Biochemist: The target is 2-amino-4-hydroxy-6-hydroxymethyldihydropteridine pyrophosphokinase from a Marinimicrobia bacterium, and the binder is an 84-residue minibinder.
Target sequence: MTEPIQAFLSLGSNLGDPASQIHSALNKMRNHPLISVERLSALYRTEPVDAPGQSDFINCAVELFTDLNPESLLAVCLEIEEQSGRIRSGKKNAPRTLDIDIIFYGDVQLDTNTLRIPHPRYMNRRFVLEPLAEIAPNFICPDTGFTSAEALNRCGDRSRVELLESEVLA
Starting binder sequence, our first template: QESRKELLKKIENDLEDVLKKLGYSEKDVRKIKKLLRKGDAGSLKEALKMLREIIKKTKNKKDKKIIFNYYVKIFRIYREIINQ

Folding the sequences together gives this model.
């Protein structure tokens, strides 16, 4: 690749110290030689969706530029998730304390056995769209043609998404 | 916010120091510096090409990371110019 690709990730955690887990993950991304983290949203406290009985999540969005192809970026995300779970418990198969989702990778639309971009559920997840619209309101979603702000306005998910004061790494 | 010219000047100074410290060719450093001073789309495109080759040849991951970050900053300025 001769040009770096703009990508957007969604990070979430609801176990242990979620803010610390997110900060650790961002540091690992920043240390990767082919990833440049360019914007971070604020942290949001969010109601767990599809996870009854769980505590609230902490979520944020990340804008980065990368020379990694989509599959390699996914591999980095999965490694960071694994390190988070493994460090906390030391057990294989332990529940993960951190979720990292690739929401967009440039204008790519990809649907393989291992990876779907744009993320297949982002349009129905307020905890993805609120932080995304904060940092990139004018980004054009390649699957719909909506801006991120328009996608948020159209989102039917009424789950609680609450801005935590601007305590973000940036 | 810093103007585009001020941002390129800061990048020029930081990048010159980094590339010299890492032992890259003085000829290439001077050429990149001149291109960033010009700051038009064509000059920035050429600077990006030169930096891509430097990134490719850089083996130390920490050094590569530093250069890649400056590459991205220049790339974003370049994209702003061509999208006007």
């Amino acid at each position: 690749m001769t040009e770096p690709i703009q990508a957007f990730l969604s990070l979430g955690s609801n176990l242990g110290d979620p803010a610390s887990q997110i900060h650790s993950a961002l540091n690992k991304m920043r240390n990767h030689p082919l990833i440049s983290v360019e914007r971070l949203s604020a942290l949001y406290r969010t109601e767990p969706v599809d996870a009854p009985g769980q505590s609230d999540f902490i979520n944020c969005a990340v804008e980065l530029f990368t020379d990694l192809n989509p599959e390699s970026l996914l591999a980095v995300c999965l490694e960071i998730e694994e390190q988070s779970g493994r460090i906390r418990s030391g057990k294989k198969n332990a529940p993960r304390t951190l979720d990292i989702d690739i929401i967009f990778y440039g204008d790519v639309q990809l649907d393989t056995n291992t990876l779907r971009i744009p993320h297949p559920r982002y349009m129905n997840r307020r905890f993805v769209l609120e932080p995304l619209a904060e940092i990139a309101p004018n980004f054009i979603c390649p699957d719909t043609g909506f801006t991120s702000a328009e996608a948020l306005n159209r989102c039917g998910d009424r789950s609680r998404v609450e801005l935590l004061e601007s305590e973000v790494l940036a | 916010q810093e103007s585009r010219k001020e941002l390129l000047k800061k990048i020029e100074n930081d990048l010159e120091d980094v590339l010299k410290k890492l032992g890259y060719s003085e000829k290439d450093v001077r050429k990149i510096k001149k291109l960033l001073r010009k700051g038009d789309a064509g000059s920035l495109k050429e600077a990006l090409k030169m930096l891509r080759e430097i990134i490719k040849k850089t083996k130390n991951k920490k050094d590569k990371k530093i250069i890649f970050n400056y590459y991205v900053k220049i790339f974003r300025i370049y994209r702003e110019i061509i999208n006007q």
Structures and binding outcomes alike are computed here; nothing has been measured. Take R79A, in the binder's helix 4. If that design were built, would it beat the template at binding the target?

Structural biologist: Probably not; it is predicted to fall short, so the template stays as it is. The contacts don't really explain this, because Arg79 has no steady contact with the target to lose. Glu3 of the target is in the neighborhood, so losing a positive charge there may matter, but that is only an inference. With Ala79, the model also fails to settle on a binding pose it can trust.

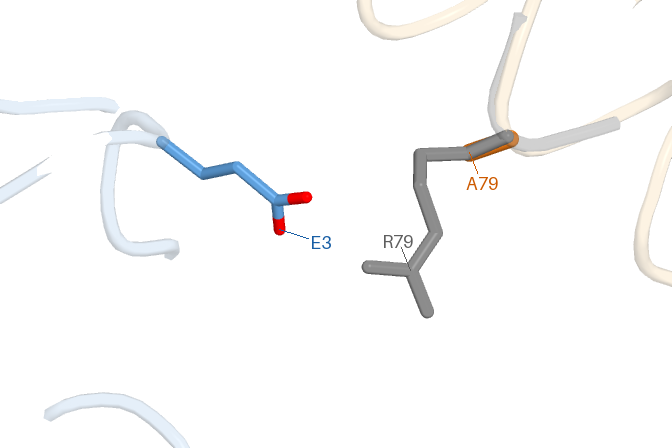
Close-up of R79A, with the old side chain in gray, the new one in orange and the target's Glu3 in blue. The close-ups each come from a single predicted structure, whose polar contacts are dashed; only those that persist from model to model count as bonds in the text.

Biochemist: Next, a double mutation on the same template: R52E in helix 3 with R76Y in helix 4. Is it expected to increase the binder's affinity?

Structural biologist: No; a decrease is expected, and neither mutation is kept. In the template, Arg52 hydrogen-bonds to the backbone of the target's Thr2 and forms a salt bridge with Asp67. Arg76 forms a salt bridge with Glu38 and lies against Glu38 and Phe65. The design puts a negative charge near Asp67 and removes a positive one near Glu38, so lost charge pairing is the likely reason. The two changes come together, so we can't say which one costs more.

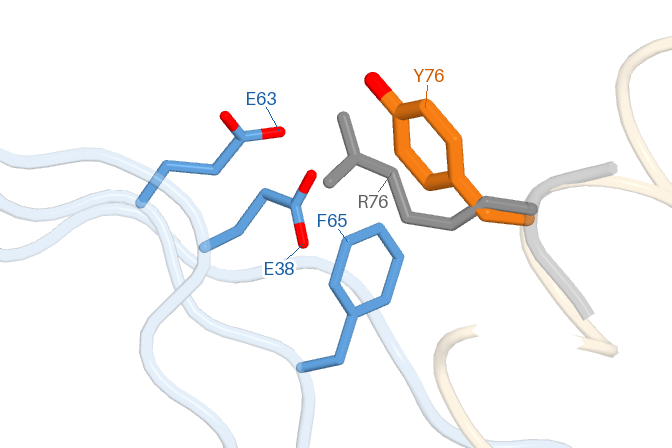
Close-up of R76Y, with the target's Glu38, Glu63 and Phe65.

Biochemist: What does Y78W, also in helix 4, do to the interaction with the target?

Structural biologist: Nothing notable; the interaction is predicted to hold, and the template keeps its tyrosine. Tyr78 has no steady target contact, and Trp78 only grazes Glu3. Binder residue Arg79 now rests on the target's Phe65, but that brings no predicted gain. One large aromatic replaces another at a spot that does little of the binding, which probably explains the tie.

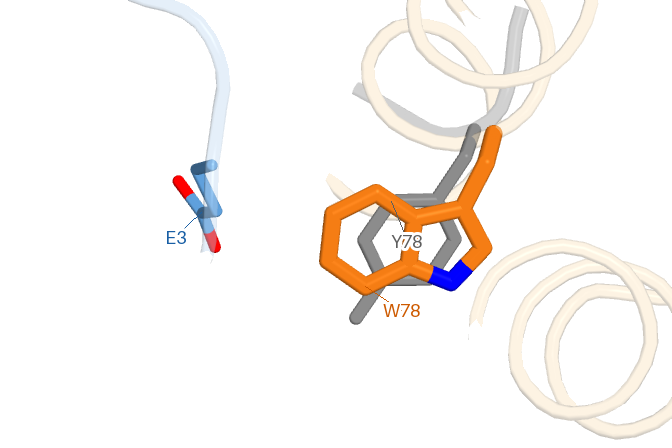
Close-up of Y78W, with the target's Glu3.

Biochemist: F68M plus N69V, neighbors in helix 4: good idea or bad idea for binding?

Structural biologist: Bad idea; predicted binding drops, and the template is unchanged. Phe68 is a major contact residue, lying against Pro4, Leu34, Ile35, Ser36, Thr66 and Asp67 of the target. Asn69 hydrogen-bonds to Ser36. Methionine gives up the flat aromatic ring and valine can't make a side-chain hydrogen bond, so both changes could plausibly hurt. The pair doesn't tell us how to divide the blame, and the model has no dependable pose for it.

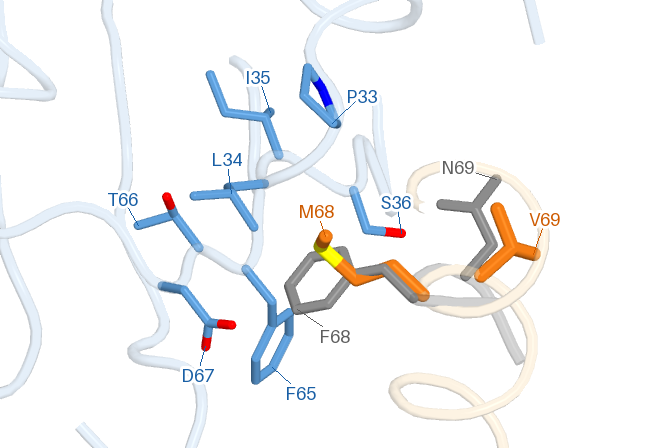
Close-up of F68M and N69V laid onto the earlier design's pose, with the target's Pro33, Leu34, Ile35, Ser36, Phe65, Thr66 and Asp67.

Biochemist: Now F68Y together with R79K. Is this design expected to be affinity-enhancing or affinity-reducing?

Structural biologist: Expected to be enhancing, so both mutations enter the template. Tyr68 stays against Leu34, Ile35, Ser36, Thr66 and Asp67, though it loses its contact with Pro4. In exchange it hydrogen-bonds to both the backbone and the side chain of Asp67. Keeping the ring while adding a polar hydroxyl beside a polar, acidic residue is a reasonable explanation. Lys79 keeps the positive charge and makes only slight contact with Glu3. Its share of the gain can't be separated out.

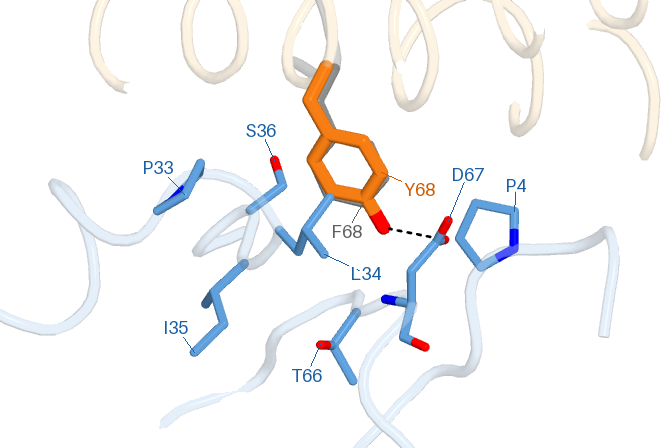
Close-up of F68Y, with the target's Pro4, Pro33, Leu34, Ile35, Ser36, Thr66 and Asp67.

Biochemist: On that updated template, consider R76E by itself. If built, would it beat the template?

Structural biologist: Probably not; it is predicted to fall far short, and Arg76 stays. This residue pairs with the target's Glu38 and also covers part of Phe65. Glutamate reverses the charge, so attraction to Glu38 likely becomes repulsion. No trustworthy pose emerges for the variant. Here the mutation stands alone, so the large predicted loss belongs to position 76.

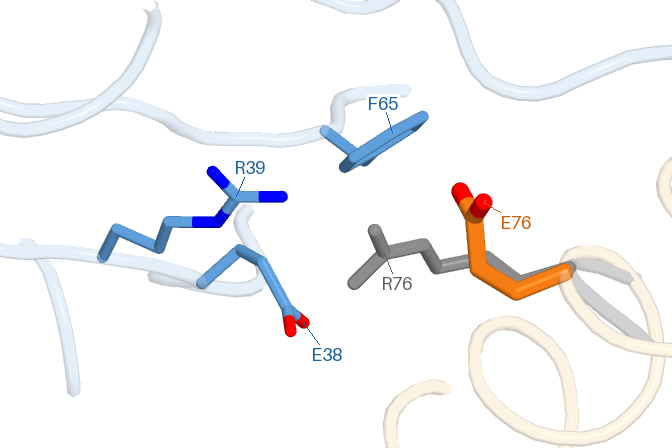
Close-up of R76E laid onto the earlier design's pose, with the target's Glu38, Arg39 and Phe65.

Biochemist: K65Q, near the start of helix 4: is it expected to increase the affinity?

Structural biologist: Yes, an increase is expected, and Gln65 joins the template. Lys65 hydrogen-bonds to the backbone of Arg30, His32 and Ile35 and touches Pro33. Gln65 keeps only the hydrogen bond to Arg30's backbone, but it lies against Arg30, Asn31, His32 and Pro33. So it trades hydrogen bonds for broader packing. A neutral side chain may also suit this spot better, since a lysine there sits close to the positively charged Arg30.

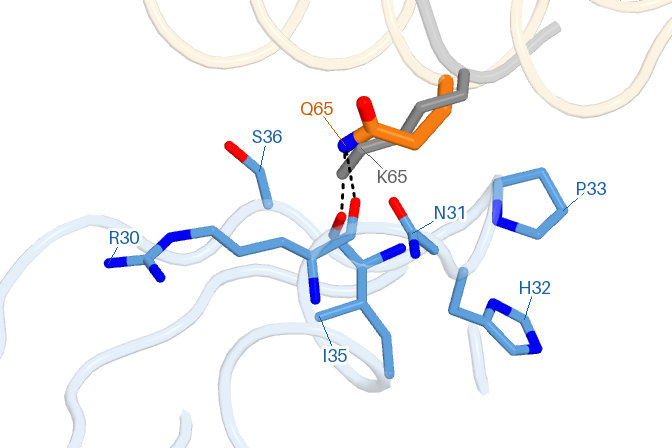
Close-up of K65Q, with the target's Arg30, Asn31, His32, Pro33, Ile35 and Ser36.

Biochemist: What does F75Y, further along helix 4, do to the interaction?

Structural biologist: It is predicted to loosen it greatly, so the template keeps Phe75. That may look odd locally: Phe75 lies against the target's Glu3 and Pro4, and Tyr75 does the same while adding a hydrogen bond to Glu3. Elsewhere, though, Gln65 loses its packing on Arg30, Asn31 and His32. The added hydroxyl is probably a poor fit for a spot that favors a purely nonpolar ring, and one new hydrogen bond doesn't make up for it.

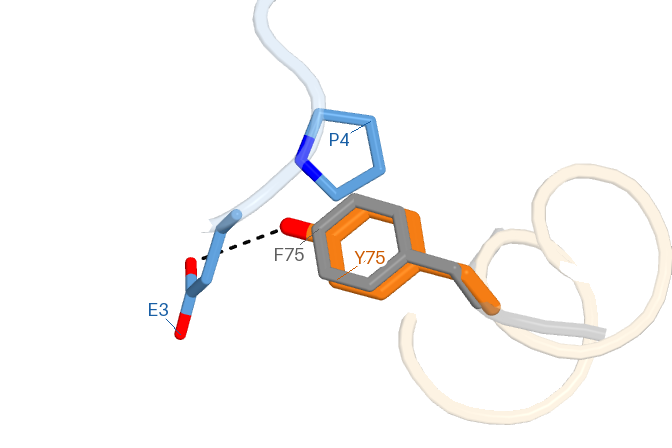
Close-up of F75Y, with the target's Glu3 and Pro4.

Biochemist: And Y68I combined with F75Y: good idea or bad idea?

Structural biologist: Bad idea; predicted binding drops steeply, and the template stands. Isoleucine has neither the ring that covers Leu34, Ile35, Ser36 and Thr66 nor the hydroxyl that hydrogen-bonds to Asp67. That loss is a plausible contributor. But F75Y is already predicted to be very costly alone, so this design can't show how much Y68I adds. The model finds no convincing pose for the pair.

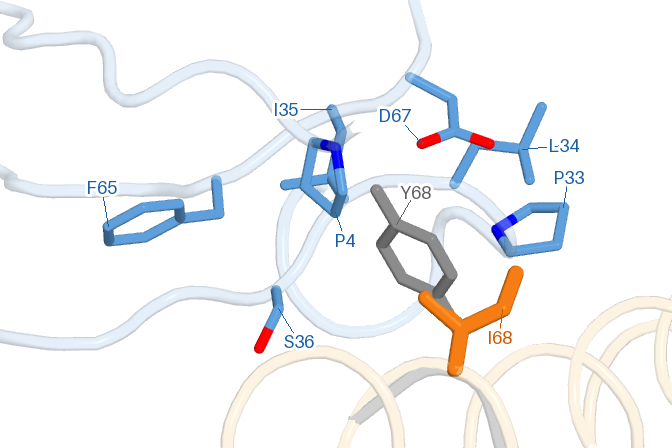
Close-up of Y68I laid onto the earlier design's pose, with the target's Pro4, Pro33, Leu34, Ile35, Ser36, Phe65 and Asp67.

Biochemist: Let's move to helix 1, with K10I. Is it expected to be affinity-enhancing or affinity-reducing?

Structural biologist: Expected to be neither, so Lys10 remains. The residue has no steady contact with the target before or after the mutation, which fits a tie. The model does show binder residue Lys73 forming a salt bridge with the target's Glu38, but the predicted affinity doesn't move with it.

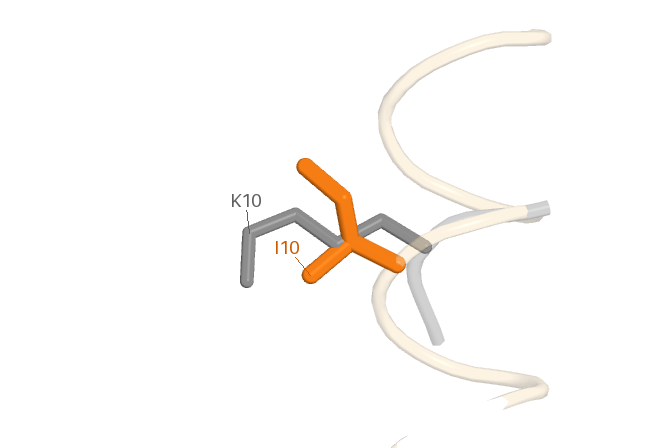
Close-up of K10I, with no target residue near enough to be drawn.

Biochemist: Then I55L with K56E, side by side in helix 3. If built, would that design beat the template?

Structural biologist: Most likely, yes; it is predicted to bind better, and both mutations are carried forward. The contacts don't say why. Neither position has a steady contact with the target, in the old version or the new one. An indirect effect through the binder's own helices is possible, but nothing here demonstrates it, and the two mutations can't be credited separately.

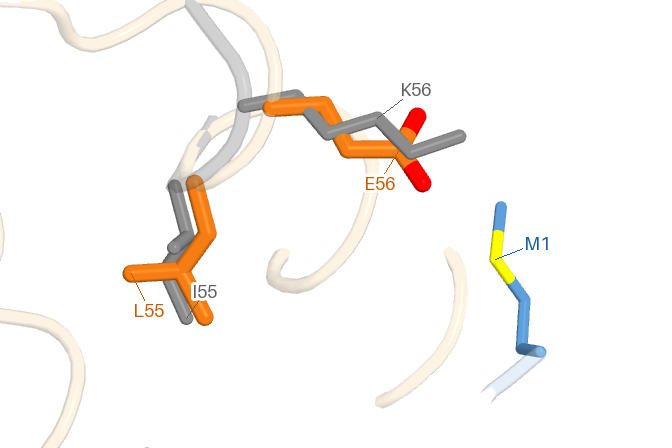
Close-up of K56E and I55L, with the target's Met1.

Biochemist: Back to helix 4 for Y70R. Is an increase in affinity expected?

Structural biologist: Yes, an increase is expected, and Arg70 becomes part of the template. Again the contacts offer no explanation, as neither Tyr70 nor Arg70 steadily touches the target. This mutation is alone, so the predicted gain does belong to it, even though its cause stays open.

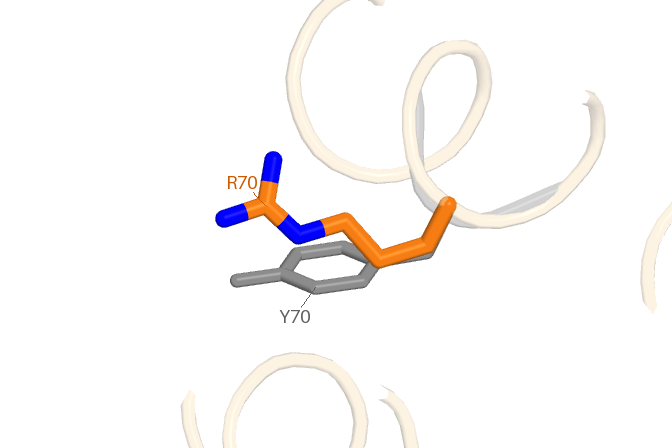
Close-up of Y70R, with no target residue near enough to be drawn.

Biochemist: What does E16D, in helix 1, do to the interaction?

Structural biologist: Nothing notable; the interaction is predicted to hold, and Glu16 stays. Aspartate keeps the negative charge and is only slightly shorter. The position has no steady target contact either way, so a tie is unsurprising.

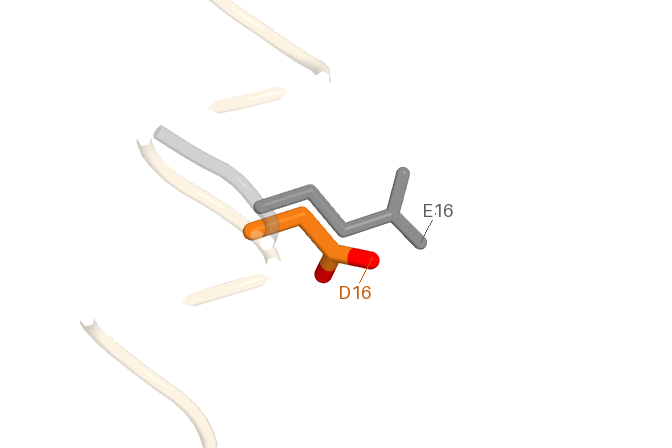
Close-up of E16D, with no target residue near enough to be drawn.

Biochemist: K73R, in helix 4: good idea or bad idea for binding?

Structural biologist: Neither, really. Predicted binding holds steady, and the template keeps lysine. Lys73 forms a salt bridge with the target's Glu38, and so does Arg73. The positive charge appears to be what counts, and both side chains supply it.

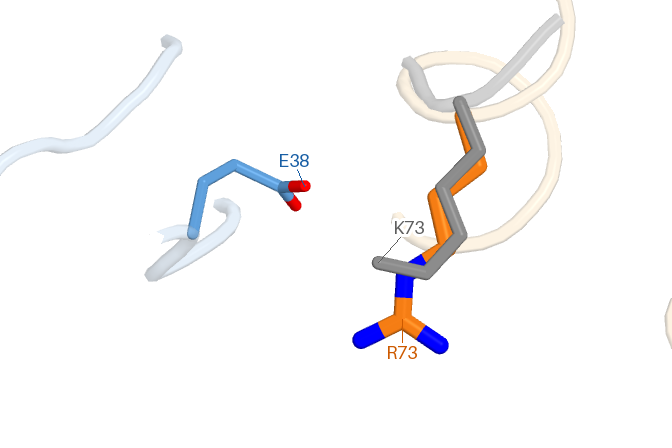
Close-up of K73R, with the target's Glu38.

Biochemist: And K49H in helix 3 together with K73F in helix 4: affinity-enhancing or affinity-reducing?

Structural biologist: Expected to be reducing, so neither mutation is adopted. Phe73 can't form the salt bridge with Glu38 and makes only marginal contact with it. That lost charge pairing is the likelier reason. His49 adds just a light touch on Met1, where Lys49 has no steady contact. Since the two arrive together, a cost from K49H can't be ruled out.

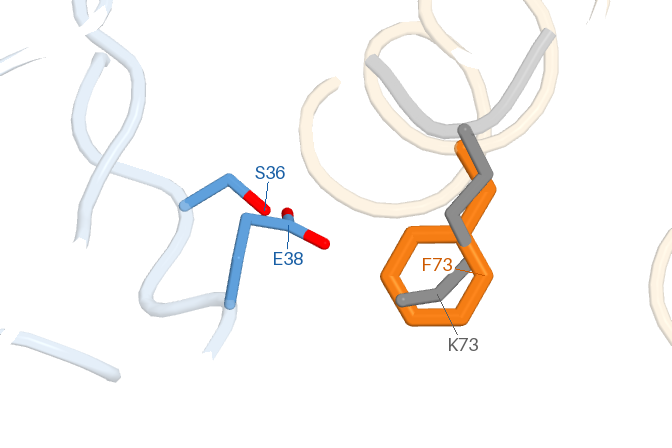
Close-up of K73F, with the target's Ser36 and Glu38.

Biochemist: So which design ends up as the overall best?

Structural biologist: The template that came out of Y70R. It carries F68Y, R79K, K65Q, I55L, K56E and Y70R, and it is predicted to bind far better than the starting design.
Final binder sequence: QESRKELLKKIENDLEDVLKKLGYSEKDVRKIKKLLRKGDAGSLKEALKMLREILEKTKNKKDKQIIYNRYVKIFRIYKEIINQ

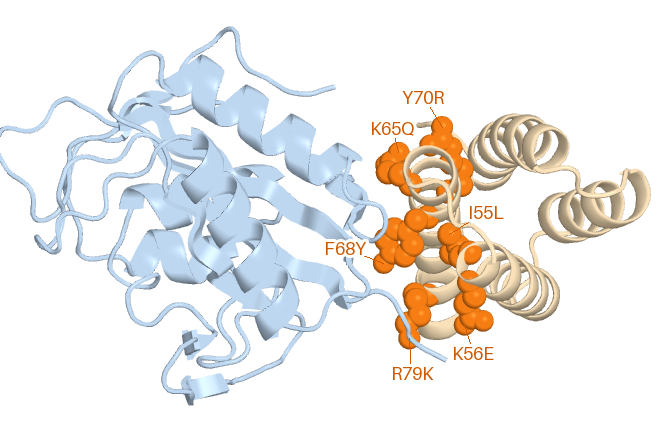
The whole final complex, with the target in pale blue, the binder in pale orange and the side chains that differ from the start as orange spheres.

Biochemist: What does this target want from a binder, then?

Structural biologist: The predictions favor a helix 4 that carries most of the interface, with helix 3 helping through Arg52. At position 68 they favor an aromatic ring, preferably tyrosine, which can cover Leu34, Ile35 and Thr66 and hydrogen-bond to Asp67. The aliphatic replacements there fare worse, though always alongside another mutation. Position 75 wants phenylalanine against Glu3 and Pro4; even the small step to tyrosine is predicted to be very costly.

The target's acidic residues call for positive charge. Arg76 pairs with Glu38 and, in the final model, Glu63 too, and a glutamate there is the clearest thing to avoid. Position 73 accepts lysine or arginine opposite Glu38, while phenylalanine looks unfavorable, with K49H as a possible confounder. Arg52 pairs with Asp67 and is probably worth keeping, although it is only tested together with R76Y. At position 65, a neutral glutamine is favored over lysine beside Arg30 and Pro33. Asn69 hydrogen-bonds to Ser36, but its value is never isolated.

Away from direct contact, positions 10 and 16 tolerate the changes tried, and so does 78 at the edge. But distance from the target doesn't make a position irrelevant: Y70R and the I55L and K56E pair are predicted to help, and R79A to hurt, for reasons the contacts don't reveal.